The chemical problem at this site is how to grip a surface made largely of β-strands. A binder has to satisfy exposed backbone groups and small hydroxyl side chains, cover a patch of aromatic and aliphatic residues, and accommodate nearby glutamates. The target is a cupin domain-containing protein from Actinomycetota, annotated as an (S)-ureidoglycine aminohydrolase, and the binder is a nanobody. All the structures and binding outcomes here are computed, and none comes from an experiment.

Target sequence: MQTSGYTMWSGENSSEAGIWECTAGPSYWSLEQNEFVHILSGSMTVTPDDGDSFFAGPGVTFLVPVGWKGTWDIHETLRKLYVLF

Starting nanobody: EVQLVESGGGVVQPGGSLRLSCVASRIIFTLRIMAWYRQTPGNQRDWLATIISLRAMNYADSVKGRFTVSRDNAKNTVYLQMNSLRPEDTALYYCRDDELGYWGQGTLVTVSS

This is the structural model for those sequences.
Amino acid sequence: MQTSGYTMWSGENSSEAGIWECTAGPSYWSLEQNEFVHILSGSMTVTPDDGDSFFAGPGVTFLVPVGWKGTWDIHETLRKLYVLF
Amino acid sequence: EVQLVESGGGVVQPGGSLRLSCVASRIIFTLRIMAWYRQTPGNQRDWLATIISLRAMNYADSVKGRFTVSRDNAKNTVYLQMNSLRPEDTALYYCRDDELGYWGQGTLVTVSS
Repeated sequence: MQTSGYTMWSGENSSEAGIWECTAGPSYWSLEQNEFVHILSGSMTVTPDDGDSFFAGPGVTFLVPVGWKGTWDIHETLRKLYVLF
Repeated sequence: EVQLVESGGGVVQPGGSLRLSCVASRIIFTLRIMAWYRQTPGNQRDWLATIISLRAMNYADSVKGRFTVSRDNAKNTVYLQMNSLRPEDTALYYCRDDELGYWGQGTLVTVSS
């Protein structure tokens, strides 16, 4: 797996907006900020530690609240627009 | 030019811990996306962890629960805390600026069995 990104904006309280890209494979996220996510390309299955899986492909928007932990299982190279706040 | 310098590598027994550091020079990298990779001889570099912003962290399954990435922006430093080390963790460890694509020189970790 390989990651890359571009920070478009940063603000107070470590808030940030940007583009992030990751090649196919599973990975584990630990978020200590809220994250708004919009999928630009690629696809994945998201599995929260304490909830049901869901699929995210291009055009899908979702929000993960602070304290969220779970697996992103990327099927095709994922490109997302994100805001951390 | 941006320079990334890793340190903190060494020889440790299985089950041991090490903390790696990556210091950036010639940039202020507050909120820059940073990552850790490792490489064994004859193999490609394997991704381990990414830190986005201050507290959004992503981990490869192979190190989940054992490794923790963090940063100290006042020191332009990214850390990799490695716990419960195994012989298969023996590798050259690199930090990477995921926005600009720069690599450090690497720091060697040897876990002797």

Numbering runs sequentially along each chain, with no antibody scheme. In the starting model, the nanobody's CDR2 pairs with the backbone of target Tyr28, Ser30 and Glu32, while CDR3 lies along target Thr3 to Thr7. Each design makes one change to the parent, meaning the best nanobody so far.

## Design 1: position 57 in CDR2

First comes lysine in place of Met57, and predicted affinity worsens. Both residues make a backbone-to-backbone hydrogen bond with target Ser30, so the contacts don't explain the drop. Perhaps a charged tip suits this spot less well than methionine's nonpolar one.

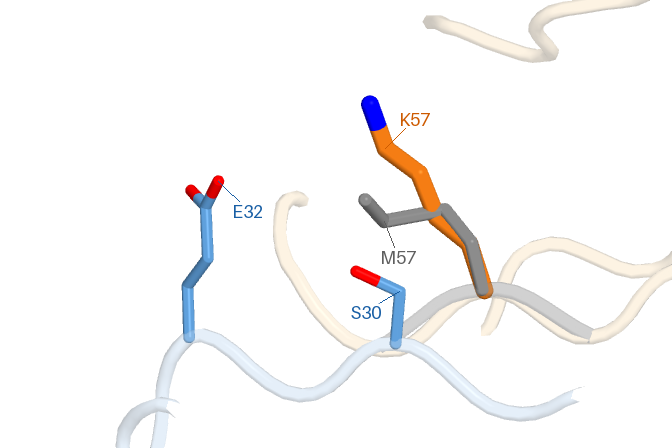
Lysine (orange) in place of Met57 (gray), with target Ser30 and Glu32 in blue. Throughout, dashed lines are the polar contacts of just the one model drawn; the text counts only contacts that most of the models share.

## Design 2: position 57 in CDR2

What glutamine in place of Met57 produces is weaker predicted binding. The backbone bond to target Ser30 again survives. Glutamine is neutral and close to methionine in size, which suggests that positive charge is not the whole problem here.

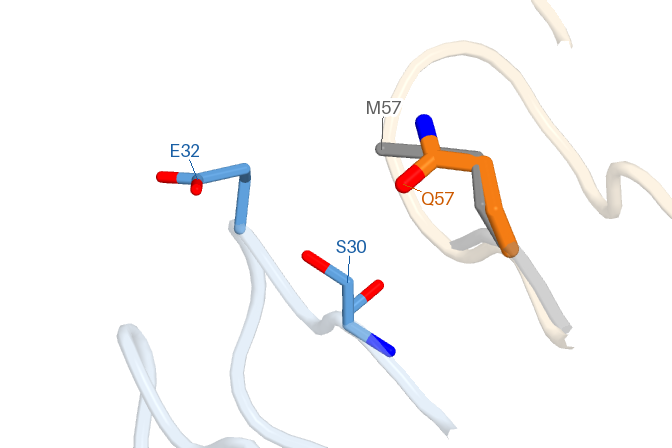
Glutamine in place of Met57, with target Ser30 and Glu32.

## Design 3: position 98 in CDR3

Per the model, leucine in place of Asp98 probably lowers affinity sharply. The aspartate hydrogen-bonds to target Thr3, rests against Thr3 and Ser4, and pairs its backbone with target Gly5. With leucine, the complex cannot be modelled reliably. Leucine has a similar shape but no side-chain acceptor, so the polar bond likely matters.

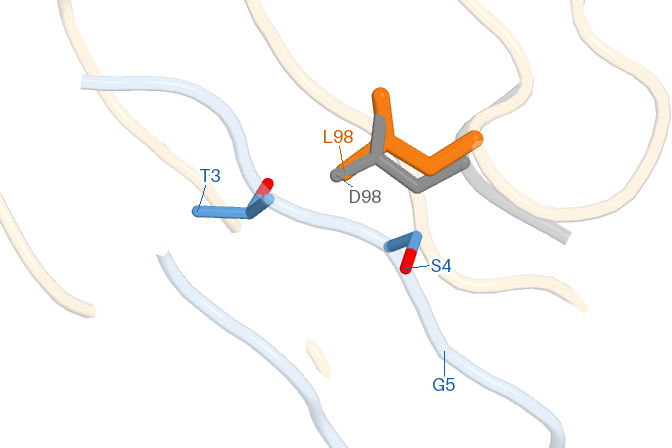
Leucine in place of Asp98, with target Thr3, Ser4 and Gly5.

## Design 4: position 52 in CDR2

Next is methionine in place of Ile52, and computed binding worsens. Isoleucine sits against a hydrophobic patch of target Trp20, Trp29, Tyr82 and Leu84. Methionine keeps the aromatics but loses Leu84. Binder Leu31 also loses its backbone bond to target Thr7, and binder Ser53 lets go of target Ser14 and its packing against Glu16. An unbranched chain may seat the loop less well.

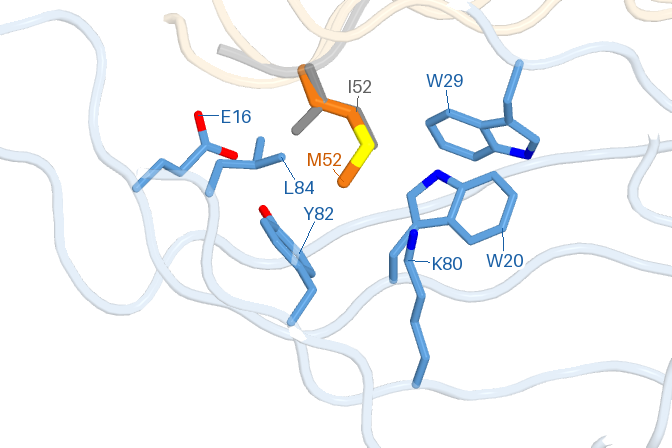
Methionine in place of Ile52, with target residues including Trp20, Trp29, Tyr82 and Leu84.

## Design 5: position 55 in CDR2

With glycine in place of Arg55, the nanobody is predicted to outperform its parent, and the change is carried forward. Arginine's salt bridge and packing with target Glu32 disappear, but the backbone now bonds to target Gln33 as well as Glu32. Binder Arg32, Ala56 and Met57 gain packing against target Thr7, Trp29 and Glu32, respectively, while hydrogen bonds from binder Leu31 to target Thr7 and binder Ser53 to target Gln33 are lost. Glycine plausibly lets the loop settle closer, which could outweigh a salt bridge.

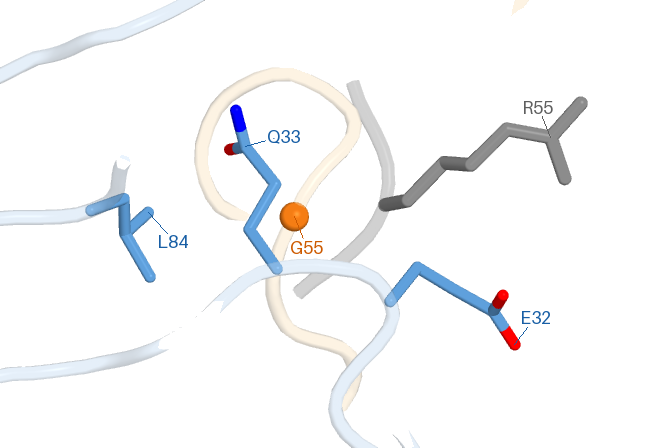
Glycine in place of Arg55, with target Glu32, Gln33 and Leu84.

## Design 6: position 57 in CDR2

Lysine in place of Met57 returns on the new parent, and predicted affinity falls. Lysine keeps the backbone bond to target Ser30 and the packing against target Glu32, and even adds a salt bridge to that glutamate. The ion pair may not repay the cost of stripping water from its charges.

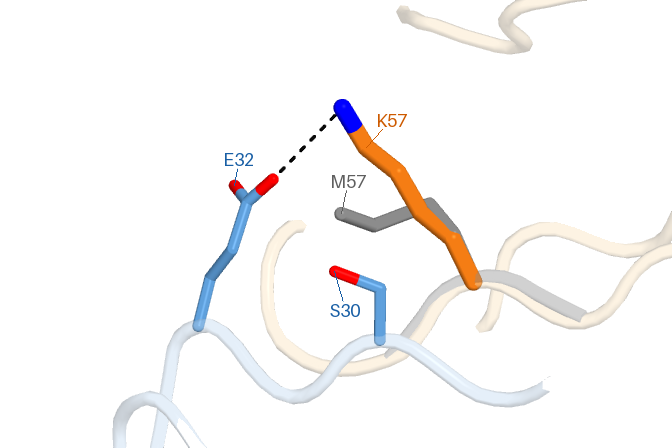
Lysine in place of Met57, with target Ser30 and Glu32.

## Design 7: position 33 in CDR1

Methionine in place of Ile33 produces much weaker predicted binding. Isoleucine rests on target Gly5, and the methionine version yields no trustworthy binding arrangement. A target glycine leaves the strand's backbone exposed, and a compact, branched side chain may fit against it better than a longer one.

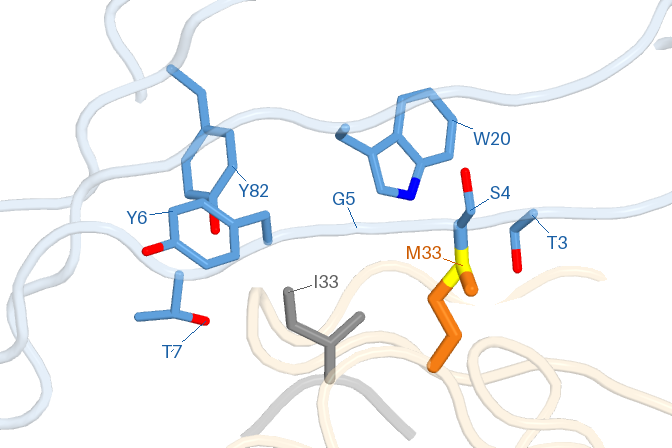
Methionine in place of Ile33, with target Thr3 through Thr7, Trp20 and Tyr82.

## Design 8: position 32 in CDR1

The model suggests that phenylalanine in place of Arg32 greatly lowers affinity. Arginine lies against target Thr7, whereas the ring only grazes Thr7 and Glu16. These polar, partly acidic surroundings probably suit a flexible cation better than a rigid hydrophobe.

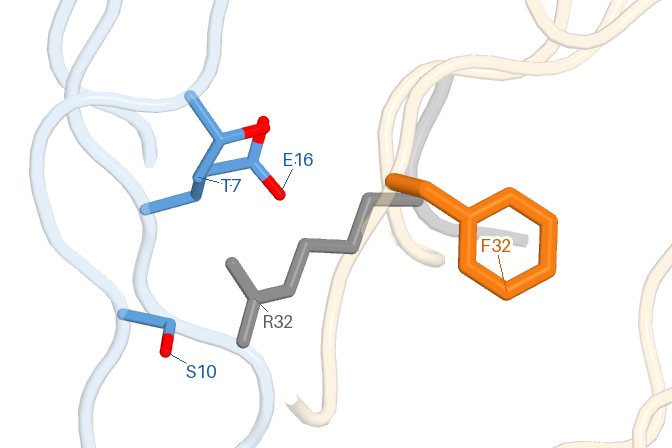
Phenylalanine in place of Arg32, with target Thr7, Ser10 and Glu16.

## Design 9: position 59 in CDR2

Here the change is isoleucine in place of Tyr59, and modelled binding worsens greatly. The backbone pairing with target Tyr28 remains, and isoleucine adds packing against that residue, as binder Tyr37 does against target Gln2. However, binder Ser53 and Leu54 lose their packing against target Glu16 and Ser14. The tyrosine may help position CDR2, though the contacts hardly account for so large a drop.

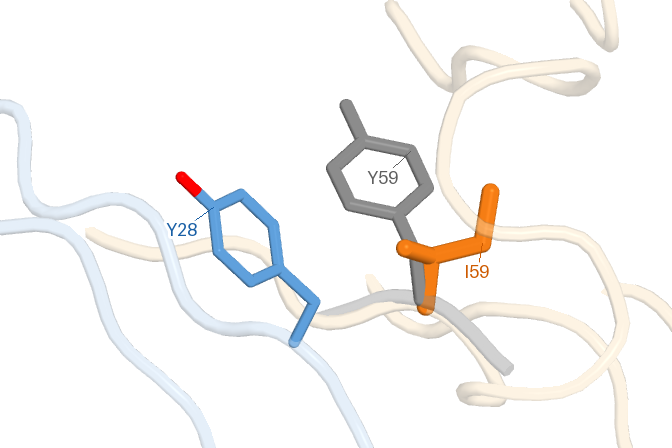
Isoleucine in place of Tyr59, with target Tyr28.

## Design 10: position 96 in CDR3

The form with tryptophan in place of Arg96 is predicted to perform far worse than the parent. Both residues hydrogen-bond to the backbone of target Thr3, and binder Asp98 even gains a bond to target Trp20. The contacts leave this result unexplained, although indole's bulk or the lost charge could be responsible.

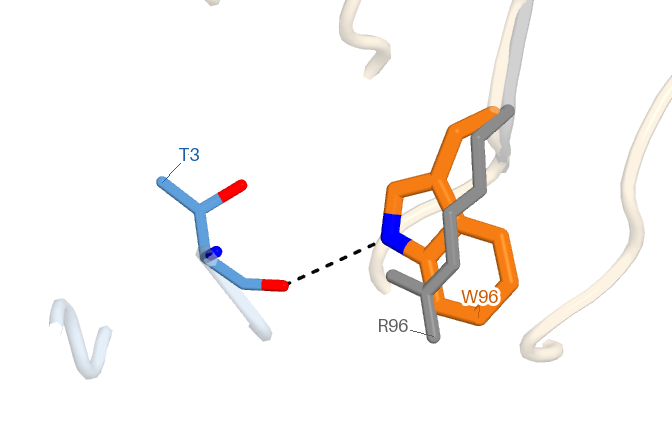
Tryptophan in place of Arg96, with target Thr3.

## Design 11: position 32 in CDR1

With leucine in place of Arg32, predicted affinity drops steeply. Where arginine lies against target Thr7, leucine leaves the model unsure how the proteins meet at all. Aromatic and aliphatic replacements both fare badly, which points to a need for arginine's charge or reach.

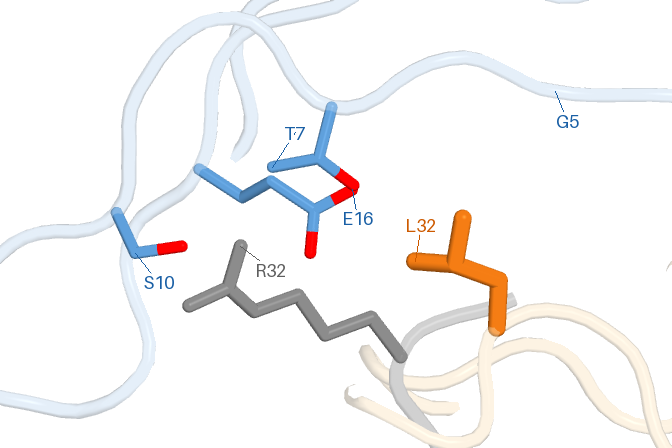
Leucine in place of Arg32, with target Gly5, Thr7, Ser10 and Glu16.

## Design 12: position 57 in CDR2

Tryptophan in place of Met57 gives much weaker computed binding. It retains the contacts with target Ser30 and Glu32, while binder Arg32 trades its packing against target Thr7 for a salt bridge to target Glu16. None of this clearly explains the loss, but the series suggests that position 57 prefers a slim, nonpolar side chain.

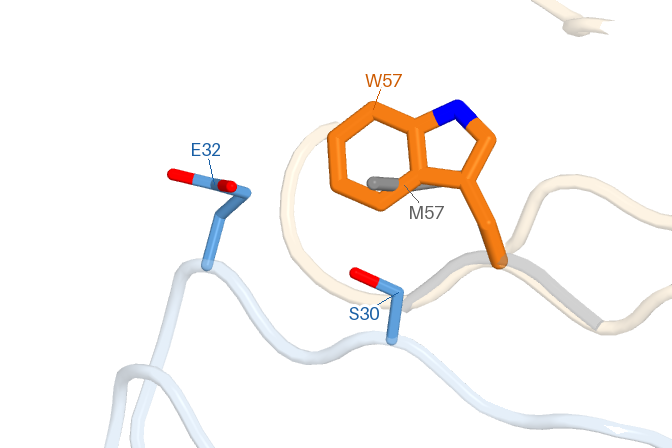
Tryptophan in place of Met57, with target Ser30 and Glu32.

## Design 13: position 53 in CDR2

According to the model, glycine in place of Ser53 probably boosts affinity, so this design becomes the parent. Serine hydrogen-bonds to the backbone of target Ser14 and presses against target Glu16, while glycine merely brushes Glu16. The gain is not evident from the contacts, and may reflect less crowding or an easier turn in the loop.

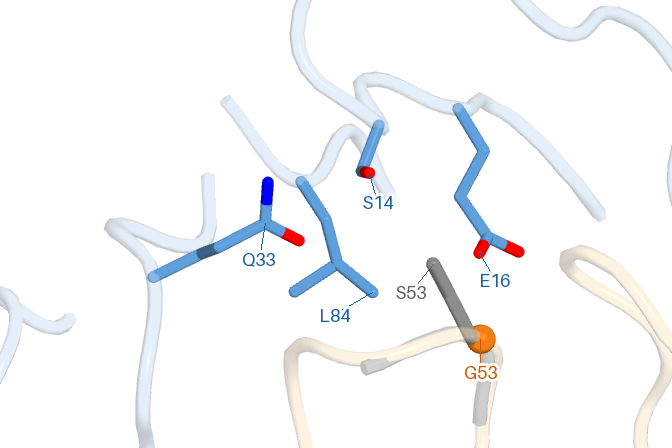
Glycine in place of Ser53, with target Ser14, Glu16, Gln33 and Leu84.

## Design 14: position 55 in CDR2

This time it is lysine in place of Gly55, and predicted binding worsens. Lysine packs against target Glu32 and Gln33 but keeps the backbone bond only to Glu32. Binder Ala56 loses contact with target Trp29, although binder Asn58 regains a hydrogen bond to it. A side chain here seems to hold the loop away from its closest fit.

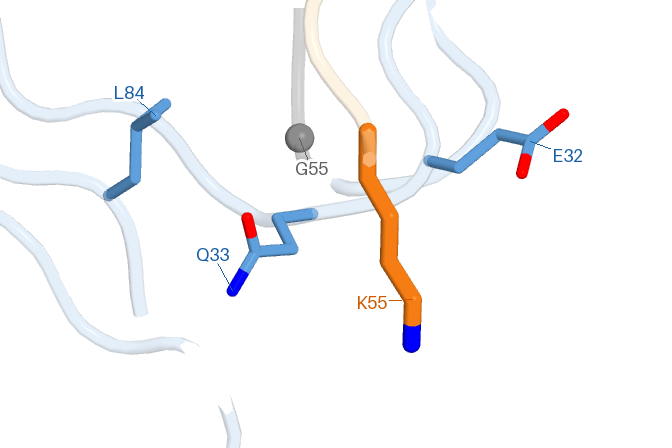
Lysine in place of Gly55, with target Glu32, Gln33 and Leu84.

## Design 15: position 99 in CDR3

With methionine in place of Glu99, the nanobody is expected to bind less well than the parent. Both residues lie along target Gly5, Tyr6 and Thr7, but only glutamate hydrogen-bonds to Thr7, through the threonine's backbone and side chain. Covering this strand is apparently less useful than also satisfying its polar groups.

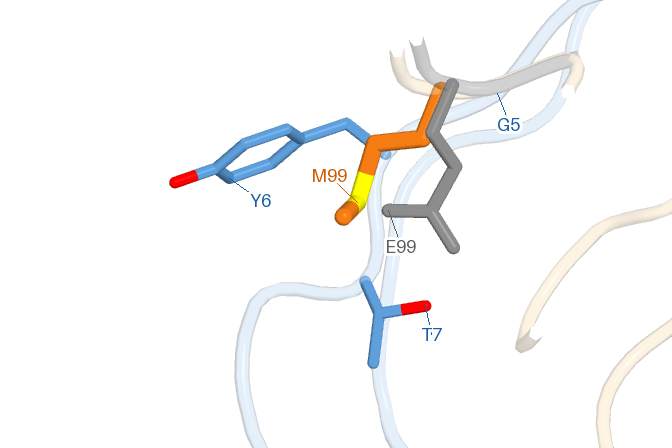
Methionine in place of Glu99, with target Gly5, Tyr6 and Thr7.

## Design 16: position 31 in CDR1

Next comes arginine in place of Leu31, and predicted affinity stays about the same. In this background neither residue keeps a consistent contact with the target, which probably explains why such different chemistry is tolerated. The parent retains its leucine.

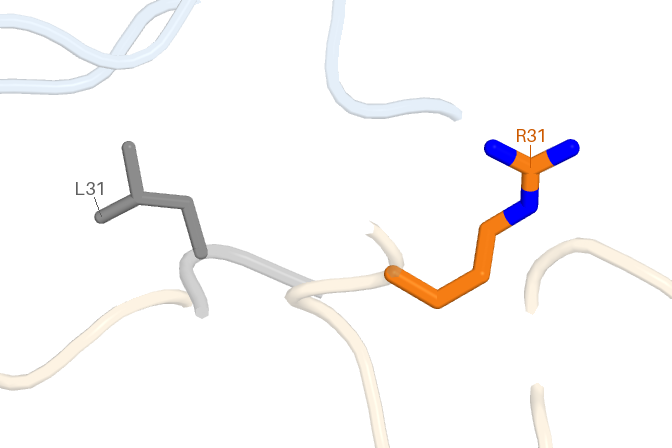
Arginine in place of Leu31, with the old binder laid onto the new pose and no target residue close enough to draw.

## Design 17: position 55 in CDR2

What leucine in place of Gly55 produces is weaker modelled binding. Like lysine, it packs against target Glu32 and Gln33 while giving up the backbone bond to Gln33 and binder Ala56's contact with target Trp29. Since charged and nonpolar residues act alike, the likely obstacle is having a side chain at all.

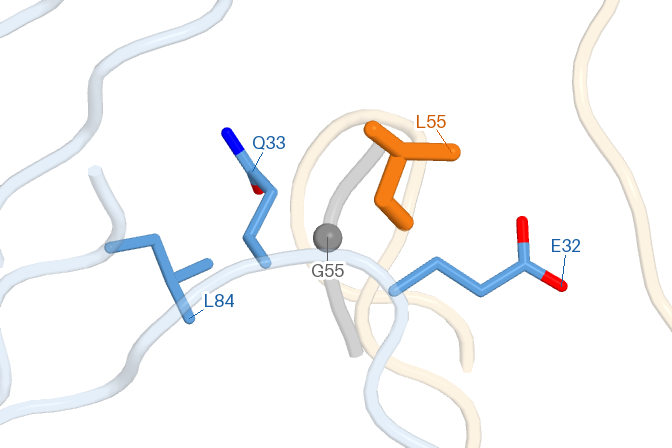
Leucine in place of Gly55, with target Glu32, Gln33 and Leu84.

## Design 18: position 58 in CDR2

Per the model, alanine in place of Asn58 probably raises affinity, and the change is kept. Alanine still packs against target Trp29, but asparagine's hydrogen bond to target Ser27 goes, as does binder Thr50's bond to target Thr3. A methyl group may be cheaper to bury beside the indole than an amide is.

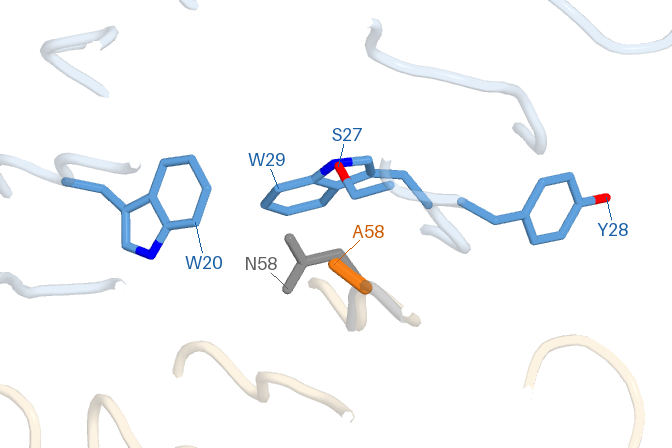
Alanine in place of Asn58, with target Trp20, Ser27, Tyr28 and Trp29.

## Design 19: position 52 in CDR2

Here it is threonine in place of Ile52, and predicted binding worsens sharply. Isoleucine covers target Trp20, Trp29, Tyr82 and Leu84, while threonine gives no dependable model of the complex. Threonine keeps the branch but is smaller and polar. Taken with the methionine result, this suggests that the patch needs both shape and hydrophobic bulk.

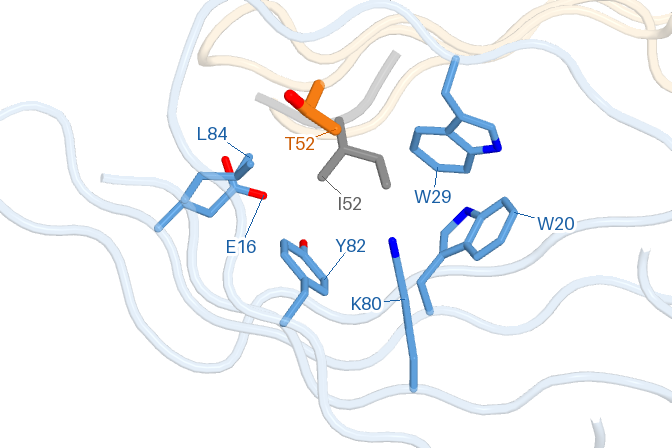
Threonine in place of Ile52, with target residues including Trp20, Trp29, Tyr82 and Leu84.

## What this target wants

The best nanobody overall is design 18, which carries glycine in place of Ser53, glycine in place of Arg55 and alanine in place of Asn58. It is predicted to bind far better than the starting design, and its interface is modelled with confidence.

Final nanobody: EVQLVESGGGVVQPGGSLRLSCVASRIIFTLRIMAWYRQTPGNQRDWLATIIGLGAMAYADSVKGRFTVSRDNAKNTVYLQMNSLRPEDTALYYCRDDELGYWGQGTLVTVSS

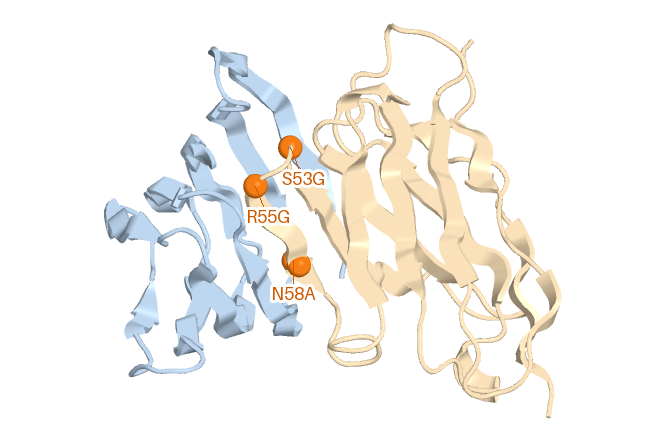
The final complex, with the target in pale blue, the binder in pale orange and the side chains changed from the start as orange spheres.

The predictions favor a CDR2 that pairs closely with the backbone of target Tyr28, Ser30, Glu32 and Gln33. That means small residues in the binder, with glycine at 53 and 55 and alanine at 58, alongside slim, nonpolar Met57 and aromatic Tyr59. They also favor branched hydrophobic side chains in binder Ile52, on the target's aromatic patch, and binder Ile33, over target Gly5 and Tyr6.

Elsewhere the preference is for polar partners: binder Arg96 and Asp98 at target Thr3, binder Glu99 at target Thr7, and binder Arg32, which forms a salt bridge with target Glu16 in the final model. Binder position 31 appears tolerant, while framework contacts such as Tyr37 and Trp47 remain untested.

The predictions argue against making those polar residues hydrophobic, reshaping the isoleucines, or adding positive charge just to pair with target Glu32. On this surface, a close backbone fit appears to be worth more than an extra side-chain contact.